# Mutating a minibinder against acyl-coenzyme A thioesterase 13

The target is acyl-coenzyme A thioesterase 13 from Tetranychidae.

Target sequence: MSTPVLSVIRTLMKKRIERDNFDKILEKVVITNAGQGKLTAEMIVGQEHSNRSQNIHGGLIATLIDVLSTLALASTDVESSPDLNNFTESASASVQLNVTYIRPVSVGQTLLIECNTLNRGRTMAYLSVDLFNKNDGKLIARGSHTKILFTKTHSE

Starting binder sequence: SAGLSPEDAAKIEALLGQIRQVRANYIMGMIEDGESKEDVDAPDASFQAALDDVRENPYNFLQYNQ

All structures and binding outcomes here come from computed models of the complex, and none is measured.

## Step 1: Q18E

Gln18, on the binder's first helix, packs against the target's Gln96 and hydrogen-bonds to it. With Q18E applied, predicted binding is essentially maintained. Glutamate makes the same contacts, so the added charge seems to matter little. The starting design remains the running best.

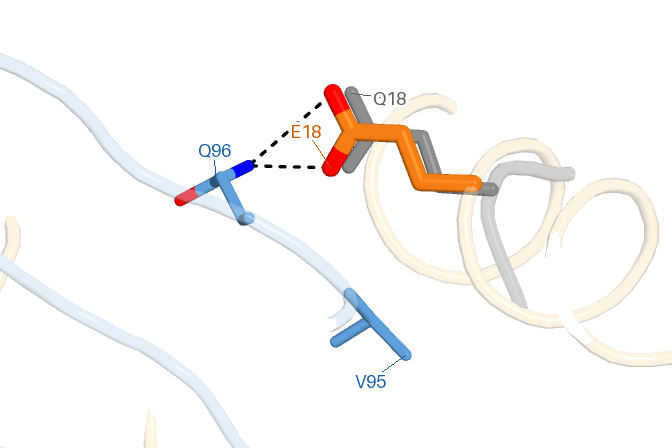
Q18E beside target Val95 and Gln96, with the old side chain in gray, the new one in orange and target residues in blue. Dashes in these pictures mark polar contacts in a single prediction; the discussion ignores those that don't recur across predictions.

## Step 2: Y64F

Tyr64, on the binder's third helix, rests on the target's Leu118. Against the running best, the Y64F variant roughly ties on predicted affinity and is not kept. The phenylalanine lies on target Asn119 and Tyr126 instead, and nearby contacts reshuffle. The hydroxyl appears dispensable.

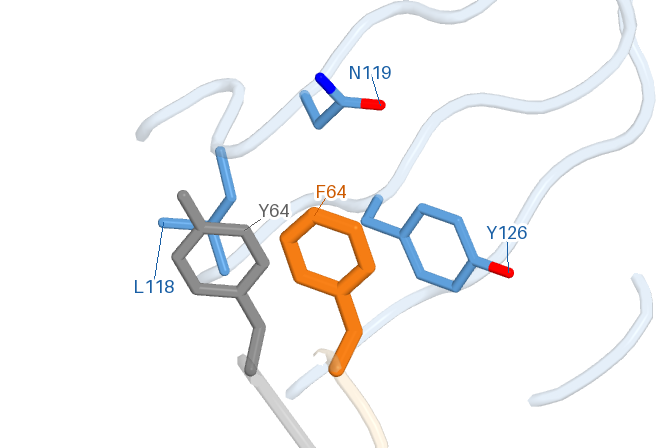
Y64F with target Leu118, Asn119 and Tyr126.

## Step 3: F61H

Also on the third helix, binder Phe61 packs against target Gln96 and Tyr126. The computed effect of F61H on binding is strongly favorable, and this becomes the running best.

Histidine packs on target Met124 and Tyr126 and hydrogen-bonds to the tyrosine. Binder Tyr64 picks up target Asn119 and Tyr126, although some packing is lost elsewhere. The likely advantage is a ring that can both pack and satisfy a polar partner.

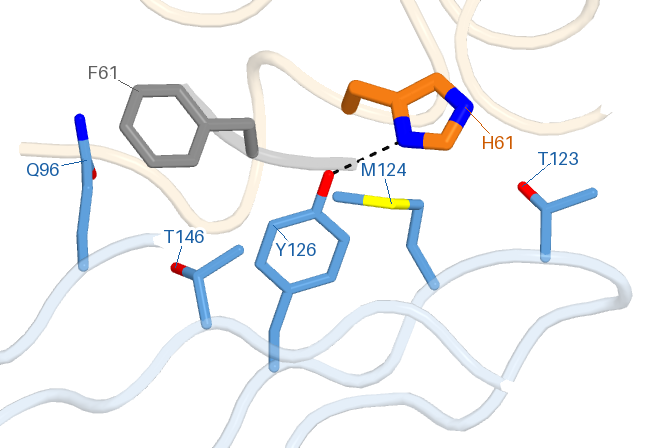
F61H among target Gln96, Met124 and Tyr126.

## Step 4: I19V/S46G

On the binder's first helix, Ile19 contacts target Val95, Met124 and Ile148. On the second, Ser46 packs on target Phe150 and hydrogen-bonds to the backbone of Thr151. With I19V/S46G applied, binding is predicted to weaken, and the pair is dropped.

Valine no longer reaches Met124, while glycine gives up the hydrogen bond and only grazes the target. Glycine may also loosen the helix, but either mutation could be responsible.

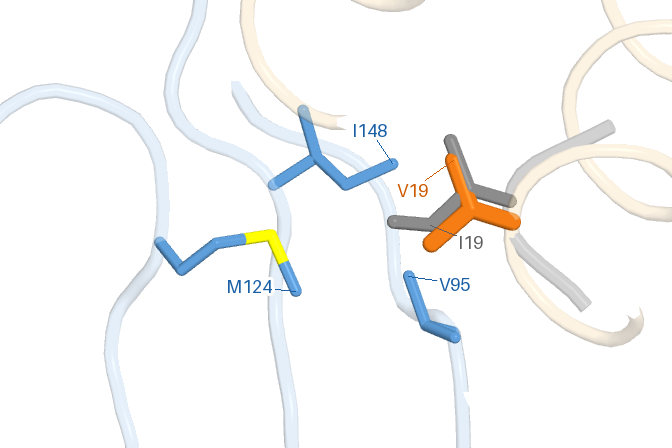
I19V with target Val95, Met124 and Ile148.

## Step 5: Y26M

Tyr26, on the binder's first helix, lies against target Ala93 and Phe150. The Y26M variant about matches the running best in modelled affinity and does not replace it. Methionine keeps Phe150 but lets go of Ala93, and binder Ile19 slips off target Ile148. A flexible hydrophobic side chain apparently covers Phe150 well enough.

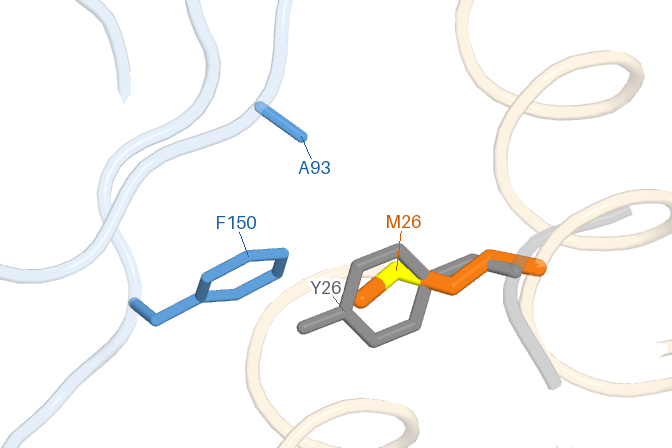
Y26M next to target Ala93 and Phe150.

## Step 6: I19F/F47W

Binder Ile19 sits on target Val95, Met124 and Ile148, and Phe47, from the binder's second helix, sits on Ile148 and Phe150. I19F/F47W is predicted to be very unfavorable for binding and is discarded.

Phe19 loses Ile148, while Trp47 extends its contacts to Val95. Enlarging both side chains over one hydrophobic patch may crowd it, though their effects cannot be separated.

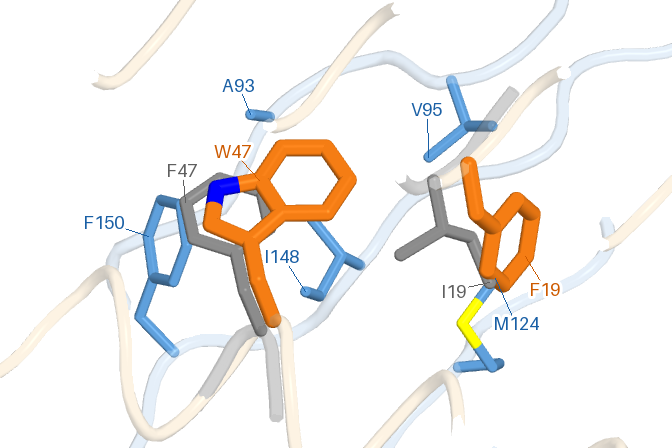
I19F/F47W over target Val95, Met124, Ile148 and Phe150.

## Step 7: L15Y/D53Y

Leu15, on the binder's first helix, only brushes target Val95, Met124, Tyr126 and Thr146. Asp53, on the second, packs on target Thr123 and hydrogen-bonds to it. With L15Y/D53Y applied, expected binding falls sharply, so the running best stands.

The model finds no reliable placement for the binder, leaving no contacts to interpret. Added bulk or the removal of the aspartate could be to blame.

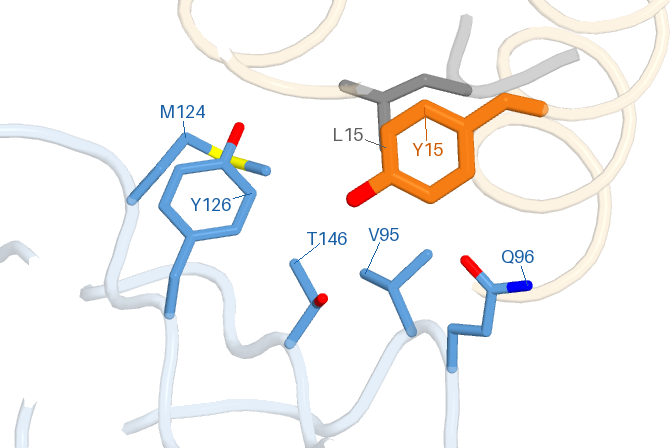
L15Y near target Val95, Met124, Tyr126 and Thr146.

## Step 8: A50S

Ala50, on the binder's second helix, packs against target Ile148. Against the running best, the A50S variant loses on predicted affinity and is set aside.

Serine keeps Ile148 and adds a hydrogen bond to the backbone of target Thr123, so the contacts alone do not explain the loss. Perhaps that bond fails to repay the cost of stripping water from a hydroxyl, or serine's weaker preference for helices matters.

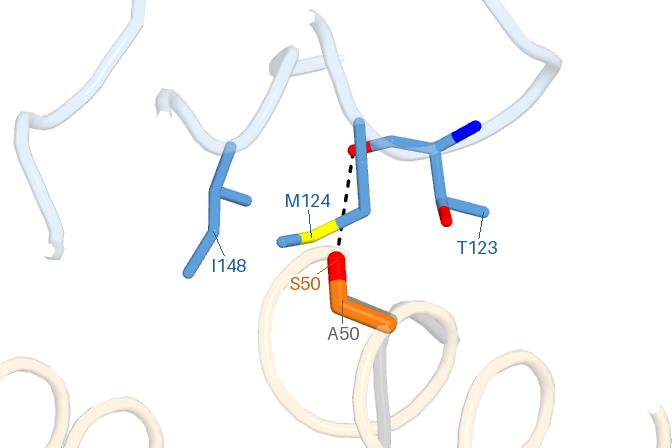
A50S with target Thr123, Met124 and Ile148.

## Step 9: A50L

A50L puts a larger hydrophobic side chain where the binder's alanine meets target Ile148. The computed effect on binding is severely unfavorable, and alanine stays. No dependable docking arrangement emerges. Taken with the serine result, this suggests a tight space that suits a methyl group.

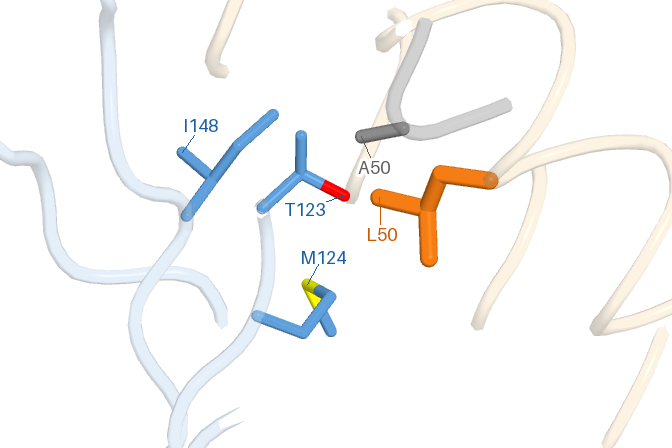
A50L with target Thr123, Met124 and Ile148.

## Step 10: L15R/A50V

Binder Leu15 makes only glancing contacts around target Val95 and Thr146, while Ala50 rests on Ile148. With L15R/A50V applied, binding is presumably reduced in the modelled complex, and neither mutation is kept.

Arginine hydrogen-bonds to target Gln96 and packs on Thr146, and valine touches Thr123, Met124 and Ile148. However, binder Ile19 loses Val95 and binder His61 loses its packing on Tyr126. The new contacts seem to come at the expense of established ones, with neither mutation singled out.

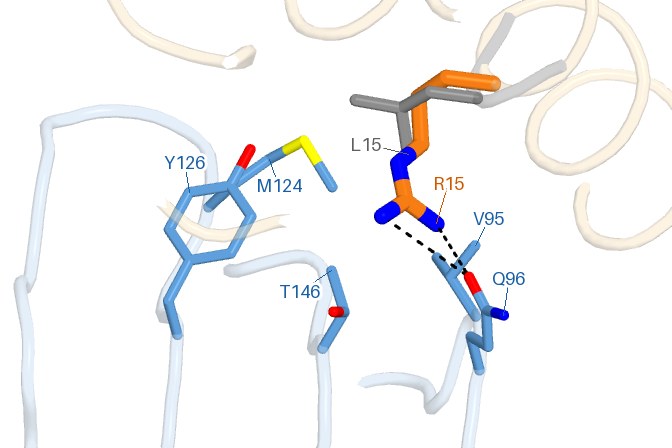
L15R near target Val95, Gln96 and Thr146.

## Step 11: S46G/A50Q

These binder positions lie a helical turn apart, with Ser46 engaging target Phe150 and the Thr151 backbone, and Ala50 engaging Ile148. The S46G/A50Q variant falls far behind the running best in predicted affinity and is dropped.

The binder cannot be placed with confidence. That fits limited room at position 50, but removing the serine may contribute too.

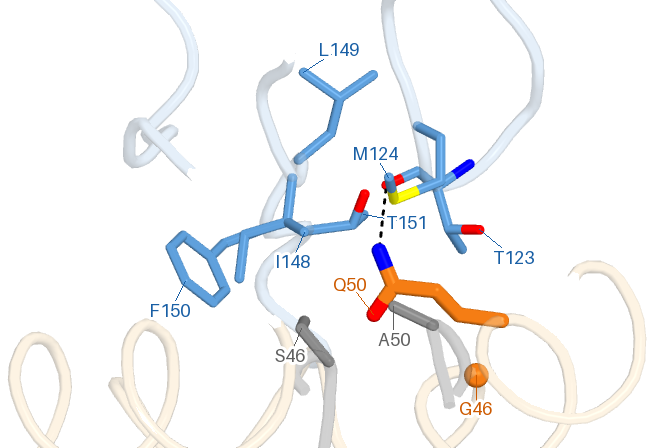
S46G/A50Q facing target Ile148, Phe150 and Thr151.

## Step 12: H61D

Binder His61 packs on target Met124 and Tyr126 and hydrogen-bonds to the latter. H61D comes out as highly unfavorable for predicted binding, so histidine is retained.

Aspartate still touches Tyr126 but loses both the hydrogen bond and Met124. A salt bridge appears between binder Asp53 and target Arg122 without making up the difference. Since phenylalanine also trails histidine, the site probably wants ring packing and hydrogen bonding together.

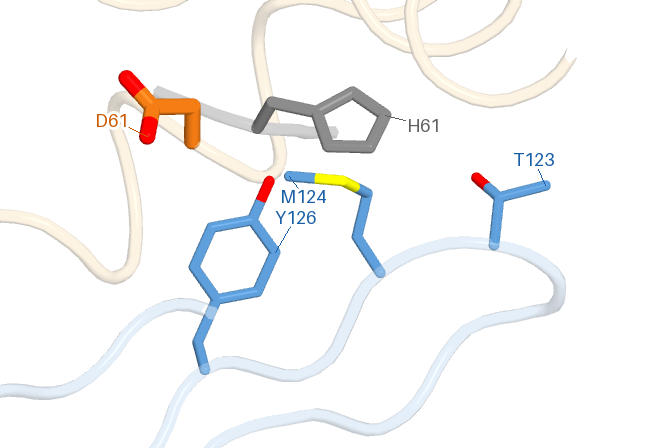
H61D with target Thr123, Met124 and Tyr126.

## Step 13: F47Y/N65D

Binder Phe47 packs on target Ile148 and Phe150. Asn65, in the binder's tail, now only skims target Gln96 and Tyr126. With F47Y/N65D applied, modelled binding is greatly reduced, and the running best is unchanged.

Tyrosine keeps the same partners, aspartate finds no stable one, and the binder shifts on the target. A hydroxyl may sit poorly in this hydrophobic patch, but the new charge could also be at fault.

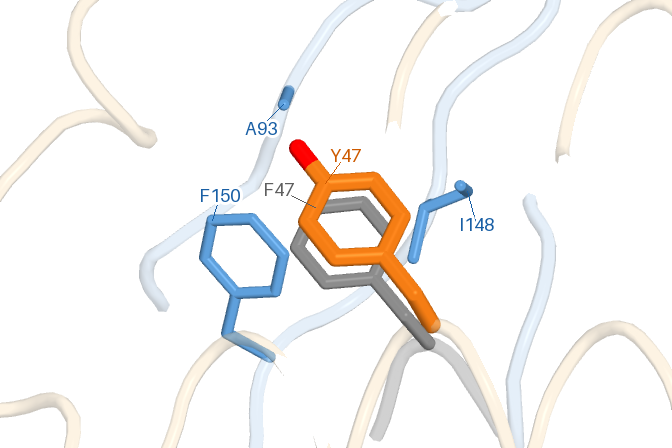
F47Y against target Ala93, Ile148 and Phe150.

## Step 14: Y64F/N65L

Binder Tyr64 now packs on target Leu118, Asn119 and Tyr126, with Asn65 hardly engaged beside it. Against the running best, the Y64F/N65L variant wins on predicted affinity, and both mutations are carried forward.

Phenylalanine keeps the tyrosine's partners and leucine merely grazes Tyr126, so the contacts offer little explanation. A less polar end to the binder may help. Y64F alone was neutral, but that was before His61 arrived, so the credit cannot simply go to N65L.

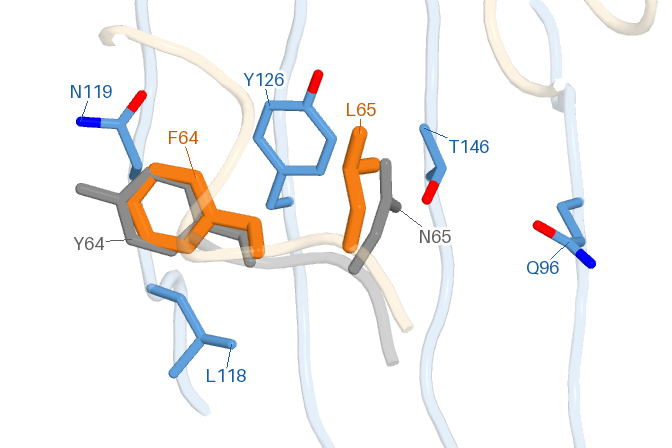
Y64F/N65L near target Leu118, Asn119 and Tyr126.

## Step 15: V22I/F47L

Val22, on the binder's first helix, touches target Val95, while binder Phe47 covers Ile148 and Phe150. The predicted effect of V22I/F47L on binding is strongly unfavorable, and the pair is discarded.

Both new side chains keep their partners, but binder Tyr26, Pro43 and Ala50 lose target Ala93, Phe150 and Ile148, respectively. The phenyl ring may support the surrounding packing, though the bulkier isoleucine could also disturb it.

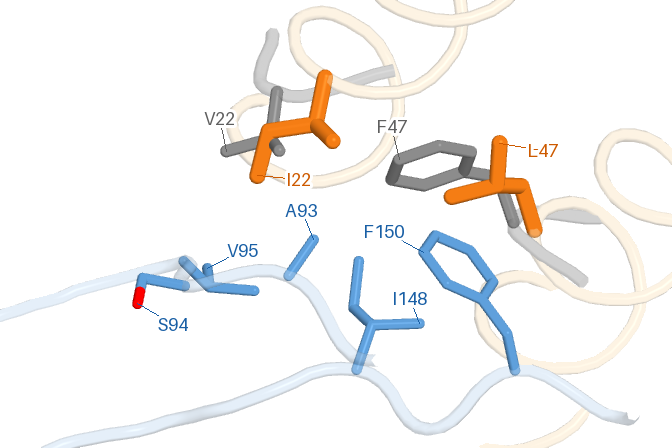
V22I/F47L with target Ala93, Val95, Ile148 and Phe150.

## Step 16: Q18L/P43V

By now binder Gln18 is only in light contact with target Val95 and Gln96. Pro43, on the binder's second helix, packs on Phe150. With Q18L/P43V applied, binding is expected to be enhanced, and this becomes the running best.

Leucine packs on both Val95 and Gln96 and valine keeps Phe150, although binder Ile19 loses Ile148. Fuller hydrophobic cover of Val95 is a plausible reason, but replacing the proline may matter as well.

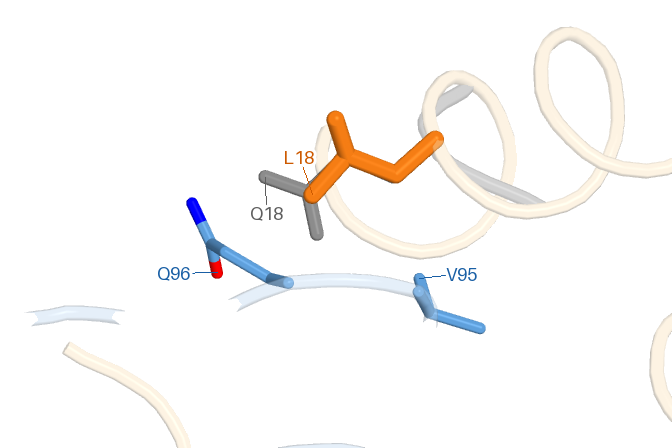
Q18L beside target Val95 and Gln96.

## Step 17: D53L

Binder Asp53 packs on target Thr123 and hydrogen-bonds to it. Against the running best, the D53L variant loses heavily on computed affinity and is not kept.

Leucine still packs on Thr123 but cannot form the hydrogen bond, and binder His61 loses target Met124. This spot, next to target Arg122, probably needs a polar, perhaps acidic, partner, which would also fit the tyrosine result in step 7.

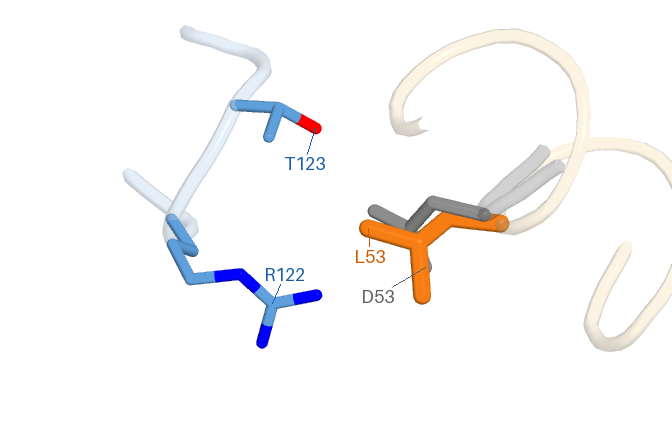
D53L with target Arg122 and Thr123.

## The resulting design

The overall best comes from step 16 and carries Q18L/P43V/F61H/Y64F/N65L. Its interface is modelled with confidence, and its predicted binding is far better than that of the starting design.

Final binder sequence: SAGLSPEDAAKIEALLGLIRQVRANYIMGMIEDGESKEDVDAVDASFQAALDDVRENPYNHLQFLQ

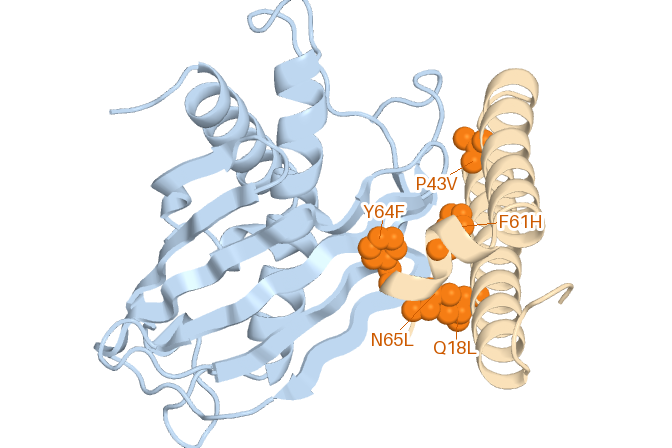
The final complex, with the target in pale blue, the binder in pale orange and side chains that differ from the start as orange spheres.

## What this target wants

The predictions favor hydrophobic cover for the target's Val95, Met124, Ile148 and Phe150, supplied by binder Leu18, Ile19, Val22, Tyr26, Val43 and Phe47. Methionine is tolerated at 26. Phenylalanine looks safest at 47, though its replacements all came with a second mutation. Position 50 favors alanine, small and nonpolar, against target Ile148.

Around this patch, the models favor specific polar partners from the binder: histidine at 61 for target Tyr126, aspartate at 53 for Thr123 and, less certainly, serine at 46 for the Thr151 backbone. At the binder's far end, Phe64 covers target Leu118, Asn119 and Tyr126 and is favored together with Leu65, while Gln66 hydrogen-bonds to target Ser144.

The predictions argue against a larger or polar side chain at binder position 50, aspartate at 61, a hydrophobic residue at 53, and enlarging 19 and 47 together. An extra hydrogen bond or salt bridge is no guarantee of better predicted binding, especially when established packing is lost with it.